The target is an archaeal HTH iclR-type domain-containing protein.

Target sequence: MQQLISGRKIEDDSRKDAILEVISDKYCRAILENSMEKPKSAMEISAETKIPISTVYRRLQTLHDNKLLGISGSISEDGKKYFLYKSRIKAIATSFNGGNIEVEVVPNIS

Starting binder: QSAEEMSEEEKREMFEALREIVEEYMKGGDANKVLEMAAFFLYLAREEEAYQMVVDLFKEYGLGDILAEFRRRYGDSVQDVLKYYQ

The predicted pose of the binder on its target:
């Protein structure tokens, strides 16, 4: 079992519960992973994860409201404006021992 | 002039996601999911026309109570919604 080398322990139970709920959703996990290295548009995320675009938007809302996702703006080469999404986390480790849940989070600083 | 706004294609796709959640609510779903997705749509669309789109959608489904709760929670303009998100 690997531990996060630079993980930050989450102490607040309500915050732990929110993180666990998000991570239990396979679409949220795929979107976070797909958007860790660089910011991506919703269309890019949908195409690369093969998640339907409407489902992507529903999960982007959840991730953003839980402060796990950053949003920025960009202008494409054809002059259209669009939003880019990037995971604010790089890794999460969870453990369950003796009825206790522990959650560690590594921020995505790059 | 560099206002952040969605392309028409993105706006259409996200609005359809909102409509899907409204329809789920009509079948006994969670009102908070409707409210939160509507706020997120407005946060990204960033134009008062989009606010009117949300109003019209709620009226289309007879959701006057949802609209009243939306105004109470997020305000009466896109500017109010943006303040909610910082």
């Amino acid at each position: 079992m690997q531990q996060l080398i630079s993980g930050r322990k989450i102490e607040d139970d309500s915050r732990k519960d929110a993180i666990l709920e998000v991570i239990s959703d396979k679409y949220c996990r795929a979107i976070l992973e797909n958007s860790m290295e660089k910011p991506k548009s919703a269309m890019e995320i949908s195409a690369e994860t093969k998640i339907p675009i409407s489902t992507v938007y529903r999960r982007l809302q959840t991730l953003h409201d839980n402060k796990l996702l950053g949003i920025s703006g960009s202008i494409s080469e054809d002059g259209k404006k669009y939003f880019l999404y990037k995971s604010r986390i790089k890794a999460i480790a969870t453990s369950f021992n003796g009825g206790n849940i522990e959650v560690e989070v590594v921020p995505n600083i790059s | 002039q560099s206002a952040e706004e969605m392309s028409e294609e993105e706006k259409r796709e996200m609005f359809e996601a909102l409509r899907e959640i409204v329809e789920e609510y009509m079948k006994g779903g969670d009102a908070n999911k409707v409210l939160e997705m509507a706020a997120f749509f407005l946060y990204l669309a960033r134009e008062e026309e989009a606010y009117q789109m949300v109003v019209d959608l709620f009226k289309e489904y007879g959701l006057g109570d949802i609209l009243a709760e939306f105004r109470r929670r997020y305000g009466d303009s896109v500017q109010d919604v943006l303040k909610y998100y910082q």

All structures and binding effects here are computed rather than measured, with each design judged by how a model scores its interface.

## Design 1: a smaller branch

What does Ile21→Val do in the binder's first helix? It brings a predicted gain, and this design becomes the template on which further swaps are made. Valine rests against the target's Arg58 just as isoleucine did, while binder Glu13 picks up a contact with target Tyr57. The smaller side chain may let the helix settle more comfortably.

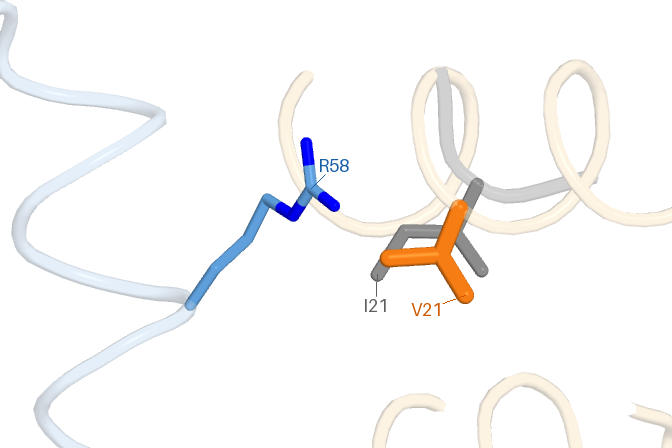
Ile21→Val beside target Arg58, with the old side chain in gray, the new one in orange and the target in blue. The close-ups each come from a single predicted structure, whose polar contacts are dashed; the discussion ignores those that don't recur across predictions.

## Design 2: small polar side chains

How does Glu10→Thr/Met37→Thr/Tyr85→Asn fare, across helices 1, 2 and 5? It ranks far lower than the template. Previously, binder Glu10 met target Tyr82, binder Met37 lay against target Tyr57, Arg58 and Gln61, and binder Tyr85 touched target His64. With all three shortened, the model cannot place the binder reliably, and no single swap can be blamed.

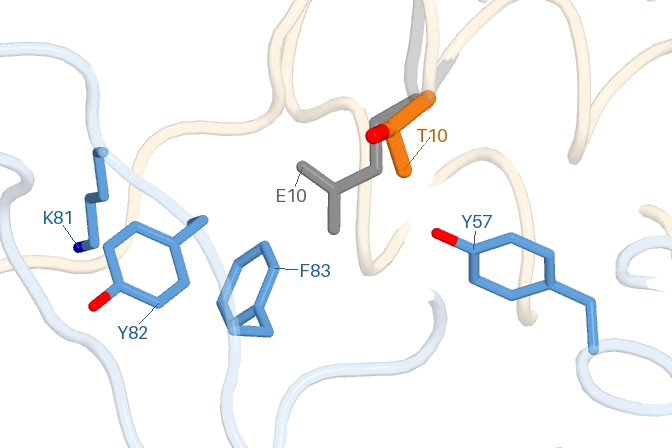
Glu10→Thr, overlaid on the template's pose, near target Tyr57, Lys81, Tyr82 and Phe83.

## Design 3: helices 1 and 4

What comes of Glu10→Gln/Met14→Ala/Gly64→Pro? Predicted binding is weaker, so the template stays. Gln10 keeps the contact with target Tyr82 and adds a hydrogen bond to the backbone of target Phe83. Ala14 still touches target Tyr57, but binder Leu44 loses target Ile71. Position 64 has no steady contact before or after, though proline could strain helix 4. These effects cannot be separated.

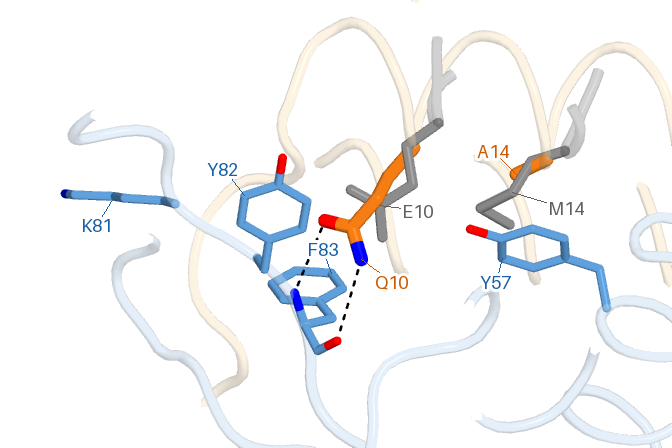
Glu10→Gln and Met14→Ala with target Tyr57, Lys81, Tyr82 and Phe83.

## Design 4: a shorter acid

Does Glu10→Asp alone make a difference? Yes, a large predicted loss. Glutamate lay against target Tyr82, whereas the aspartate design has no dependable pose. The charge is the same, which suggests that this helix 1 position needs the extra reach, or suffers from aspartate's poorer fit in helices.

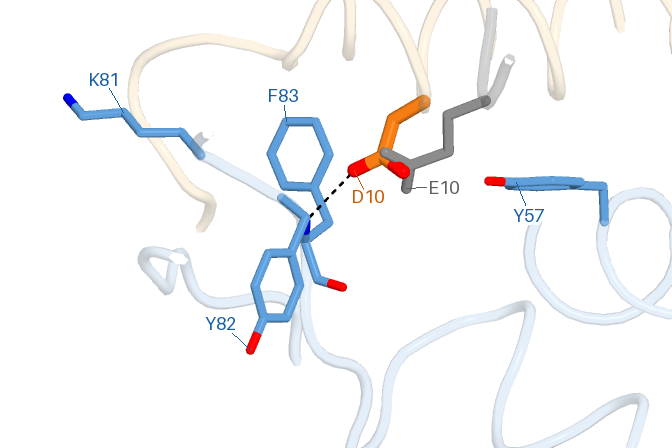
Glu10→Asp near target Tyr57, Lys81, Tyr82 and Phe83.

## Design 5: a charge at position 21

What happens with Val21→Glu in helix 1? The design ranks lower, and valine stays. A nonpolar contact with target Arg58 becomes a salt bridge, but the binder also sits differently. The new charge pair apparently does not make up for the fit it replaces.

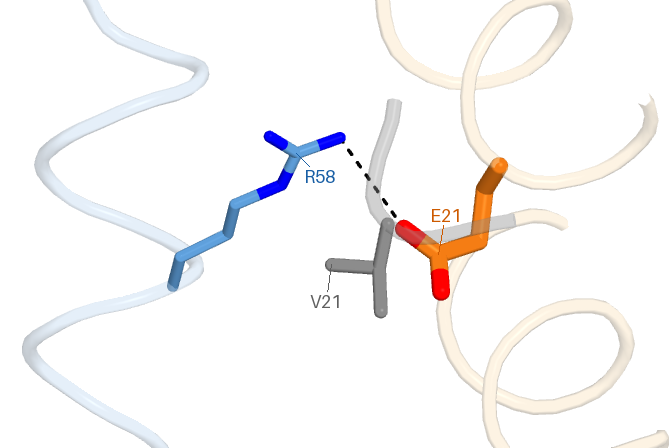
Val21→Glu beside target Arg58.

## Design 6: an amide at position 17

How does helix 1 respond to Ala17→Asn? Predicted binding is sharply reduced. Alanine's methyl group sat against target Ser54, and with asparagine the binder's placement becomes uncertain. There is probably little room here for a larger, polar group.

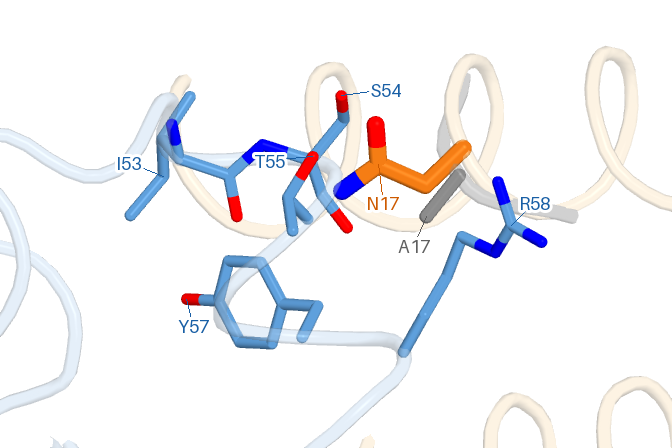
Ala17→Asn, overlaid on the template's pose, among target Ile53, Ser54, Thr55, Tyr57 and Arg58.

## Design 7: alanine in helix 2

What is the effect of Leu44→Ala? The result is far inferior by the score. Leucine reached Ile71 and Phe83, two hydrophobic residues on the target's strands, and without it no reliable pose emerges. Alanine is likely too short to cover that patch.

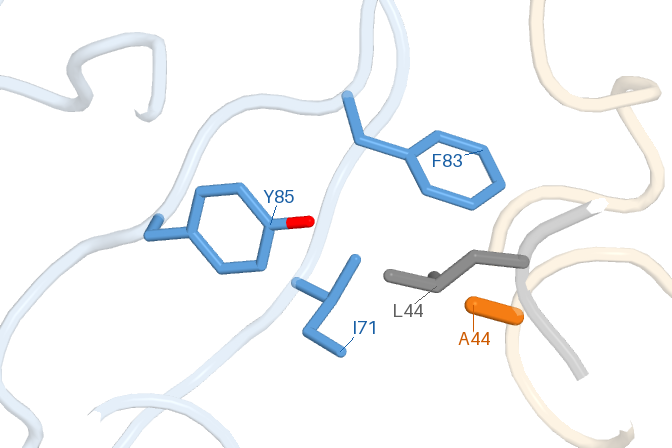
Leu44→Ala with the target's Ile71, Phe83 and Tyr85.

## Design 8: a ring near the N-terminus

Where does Glu4→Phe, in the binder's opening loop, rank? Far higher, and it becomes the new template, with Val21 retained. Glutamate only grazed target Lys81, while phenylalanine lies against target Gly73 and Phe83. Glycine has no side chain, so it plausibly leaves a flat space where a ring can settle beside an aromatic neighbor.

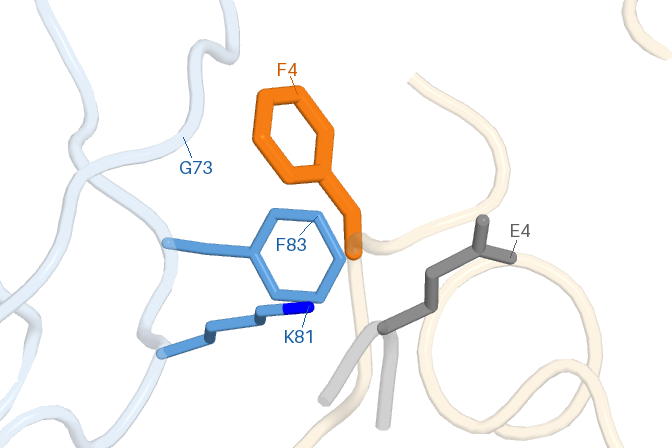
Glu4→Phe with target Gly73, Lys81 and Phe83.

## Design 9: an amide at position 14

What does Met14→Asn do in helix 1? Predicted binding is much weaker, and the template is kept. Methionine leaned on target Tyr57, but the asparagine design cannot be placed with confidence. In this template, at least, the flexible nonpolar chain seems the better partner for that ring.

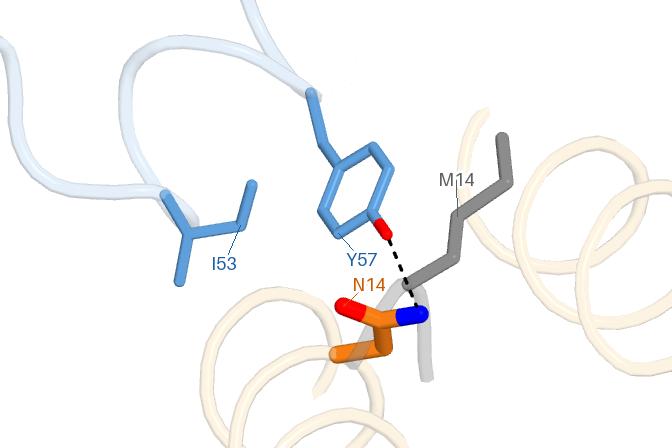
Met14→Asn near target Ile53 and Tyr57.

## Design 10: three leucines

How does Ala17→Leu/Val21→Leu/Tyr85→Leu compare? It gives a large predicted loss. The original residues touched target Ser54, Arg58 and His64, respectively, and the new design has no trustworthy pose. Crowding along helix 1 would fit the earlier results at 17 and 21, though removing the ring from helix 5 may also matter.

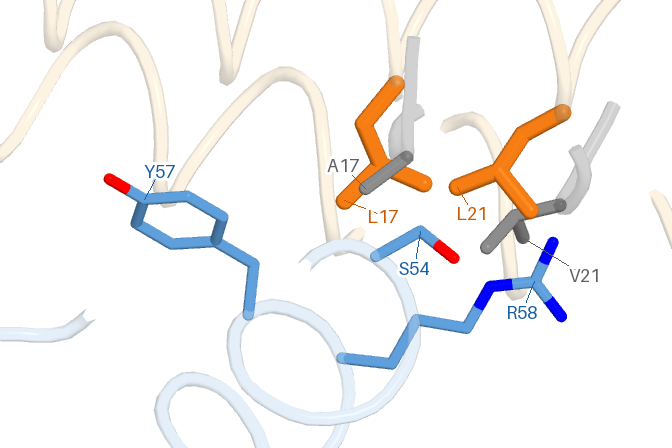
Ala17→Leu and Val21→Leu opposite target Ser54, Tyr57 and Arg58.

## Design 11: two rings and an acid

What follows from Glu5→Phe/Glu9→Asp/Leu44→Phe? The design ranks far below the template. In the opening loop, Glu5 only brushed target Lys81 and Phe83, while Phe5 rests on target Lys80 and Lys81. Position 9 has no steady contact either way. Phe44 keeps leucine's partners, target Ile71 and Phe83, but binder Phe40 loses touch with Ile71. The bigger ring may displace its helix 2 neighbor, although this design does not isolate it.

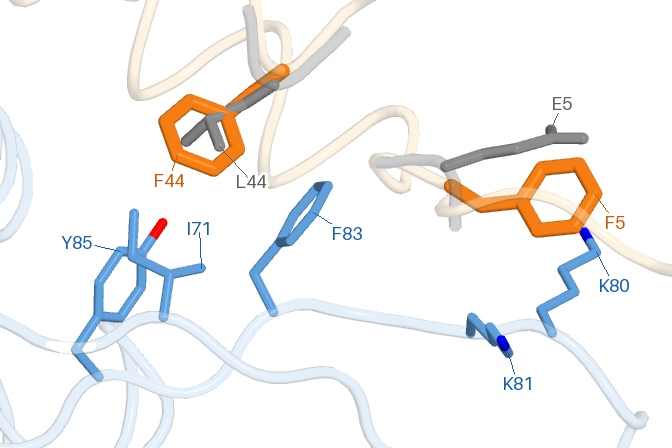
Leu44→Phe and Glu5→Phe with the target's Ile71, Lys80, Lys81, Phe83 and Tyr85.

## Design 12: tyrosine in helix 2

What does Glu36→Tyr change? Predicted binding is reduced. Glutamate sat near a like charge, target Asp65, and tyrosine removes that pairing while only skimming target Gln61 and Asp65. Relieving a repulsion would be expected to help, so the contacts do not explain the loss.

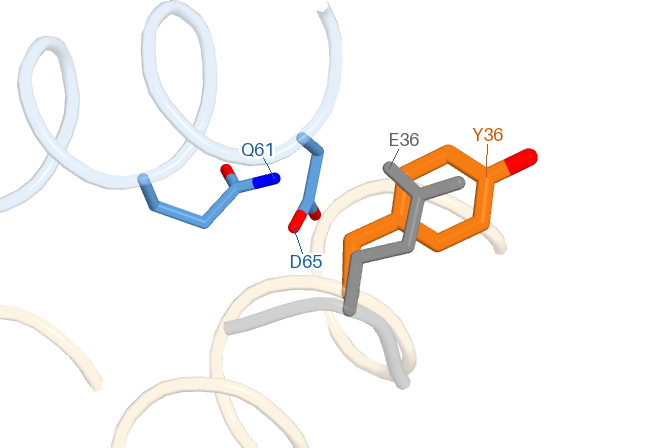
Glu36→Tyr near target Gln61 and Asp65.

## Design 13: an acid in the opening loop

Does Ala3→Asp shift the ranking? Predicted binding is essentially unchanged, and the template keeps alanine. Both residues hydrogen-bond to target Lys81 through their backbone, which may be why the side chain matters little.

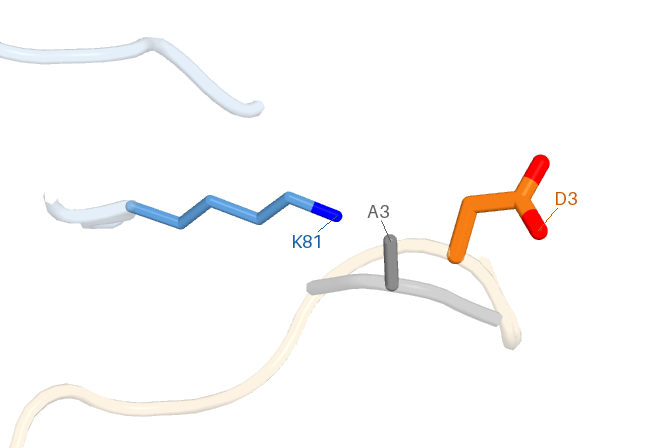
Ala3→Asp beside target Lys81.

## Design 14: positions 13, 40 and 46

How does Glu13→Gln/Phe40→Ile/Arg46→Gln perform? It is far inferior by the score, with no dependable pose. In the template, Glu13 touches target Ile53 and Tyr57, and the loop residue Arg46 grazes target Phe83. Phe40, in helix 2, nestles among target Leu60, Gln61, His64 and Ile71. Losing that ring is a plausible cause, but the three swaps come together.

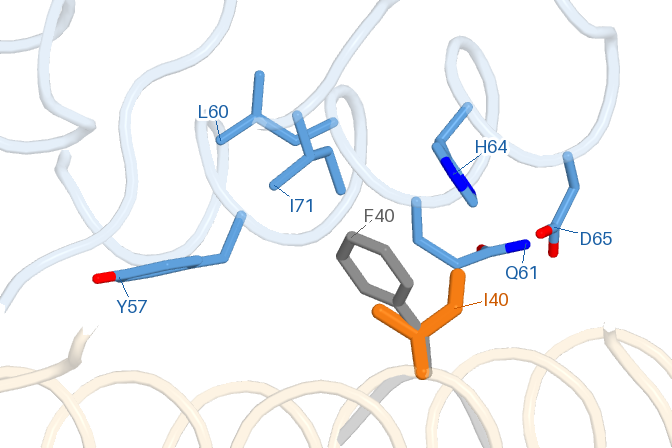
Phe40→Ile, overlaid on the template's pose, among target Tyr57, Leu60, Gln61, His64, Asp65 and Ile71.

## Design 15: different aromatics

What about Phe4→Trp/Met14→Trp/Phe40→His? Predicted binding falls steeply, and the binder's position becomes uncertain. The swaps alter the loop's contact with target Gly73 and Phe83, helix 1's with target Tyr57, and helix 2's around target Leu60 and Ile71. The tryptophans may be too bulky, or histidine too polar.

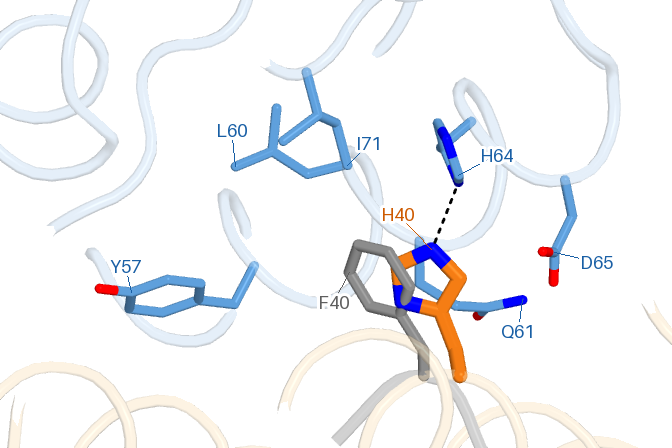
Phe40→His among target Tyr57, Leu60, Gln61, His64, Asp65 and Ile71.

## Design 16: leucine at position 40

What does Phe40→Leu do on its own? It ranks far lower, so phenylalanine remains. The ring spanned Leu60, Gln61 and His64 on a target helix and Ile71 on a target strand, whereas leucine yields no reliable pose. Being hydrophobic is apparently not enough here, and the ring's size and flat shape probably count.

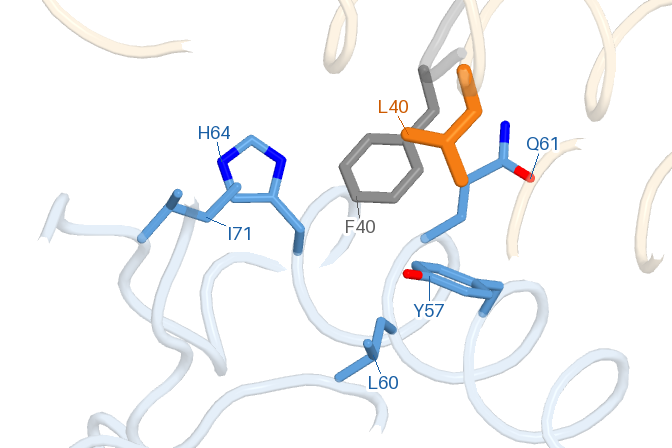
Phe40→Leu among target Tyr57, Leu60, Gln61, His64 and Ile71.

## Design 17: glycine and two amides

Where does Glu13→Gly/Met14→Asn/Met37→Gln land, in helices 1 and 2? Predicted binding is improved, and all three swaps are kept. Glu13 rested on target Ile53 and Tyr57, while glycine only brushes them and Ser54. Asn14 retains the contact with target Tyr57, and Gln37 gives it up while keeping target Arg58 and Gln61.

Elsewhere, binder Met6 trades target Phe83 for Tyr57, binder Glu9 and Glu10 gain target Met43, and binder Leu44 loses target Ile71. Met14→Asn alone was a large predicted loss, so its effect depends on the accompanying swaps. Perhaps the three let helix 1 sit differently, but none can take the credit alone.

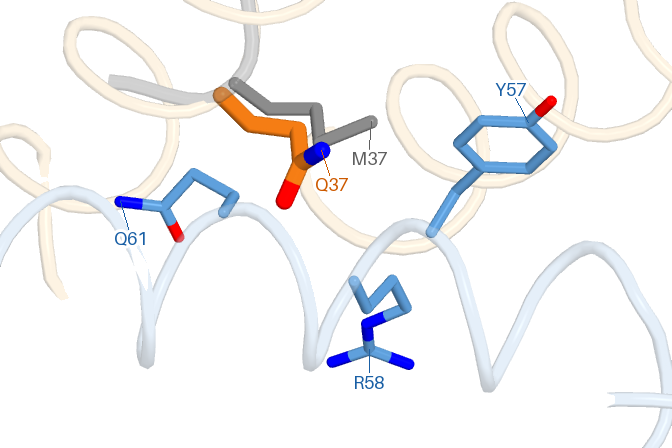
Met37→Gln with target Tyr57, Arg58 and Gln61.

## The resulting binder

Design 17 is the best overall and ranks far above the start, with a confidently predicted interface. It carries Glu4→Phe/Glu13→Gly/Met14→Asn/Ile21→Val/Met37→Gln.

Final sequence: QSAFEMSEEEKRGNFEALREVVEEYMKGGDANKVLEQAAFFLYLAREEEAYQMVVDLFKEYGLGDILAEFRRRYGDSVQDVLKYYQ

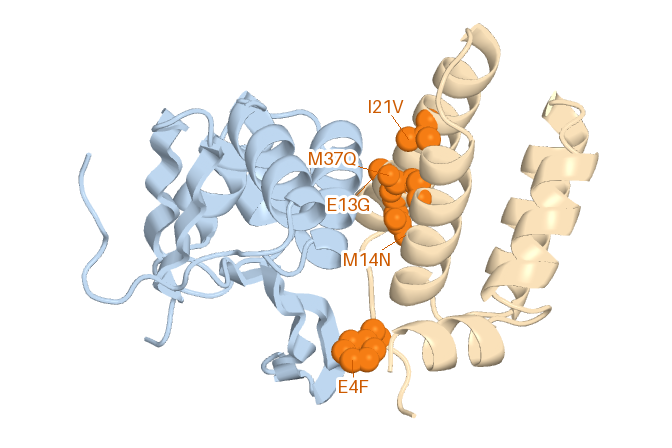
The whole final complex, with the target in pale blue, the binder in pale orange and side chains that differ from the start as orange spheres.

## What this target wants

The predictions favor hydrophobic side chains of the right shape at three binder positions. Phe4 covers the target's strand surface around Gly73 and Phe83, and Phe40 fits among target Leu60, Gln61, His64 and Ile71. Leu44 lies against target Phe83 and, in the final design, Tyr57.

Along helix 1, they favor small residues facing target Ser54 and Arg58, namely Ala17 and Val21, and glutamate over aspartate at 10. In the final model, binder Glu20 and Glu24 form salt bridges with target Arg58, and binder Tyr85 meets target His64, though no swap tests these individually. Asn14 is favored only in combination, here with Gly13 and Gln37.

The predictions argue against shrinking Leu44, replacing the ring of Phe40, enlarging Ala17 or putting an acid at 21. They also caution against judging a swap by one contact, since a new salt bridge at 21 and the removal of a like charge at 36 both come with weaker predicted binding.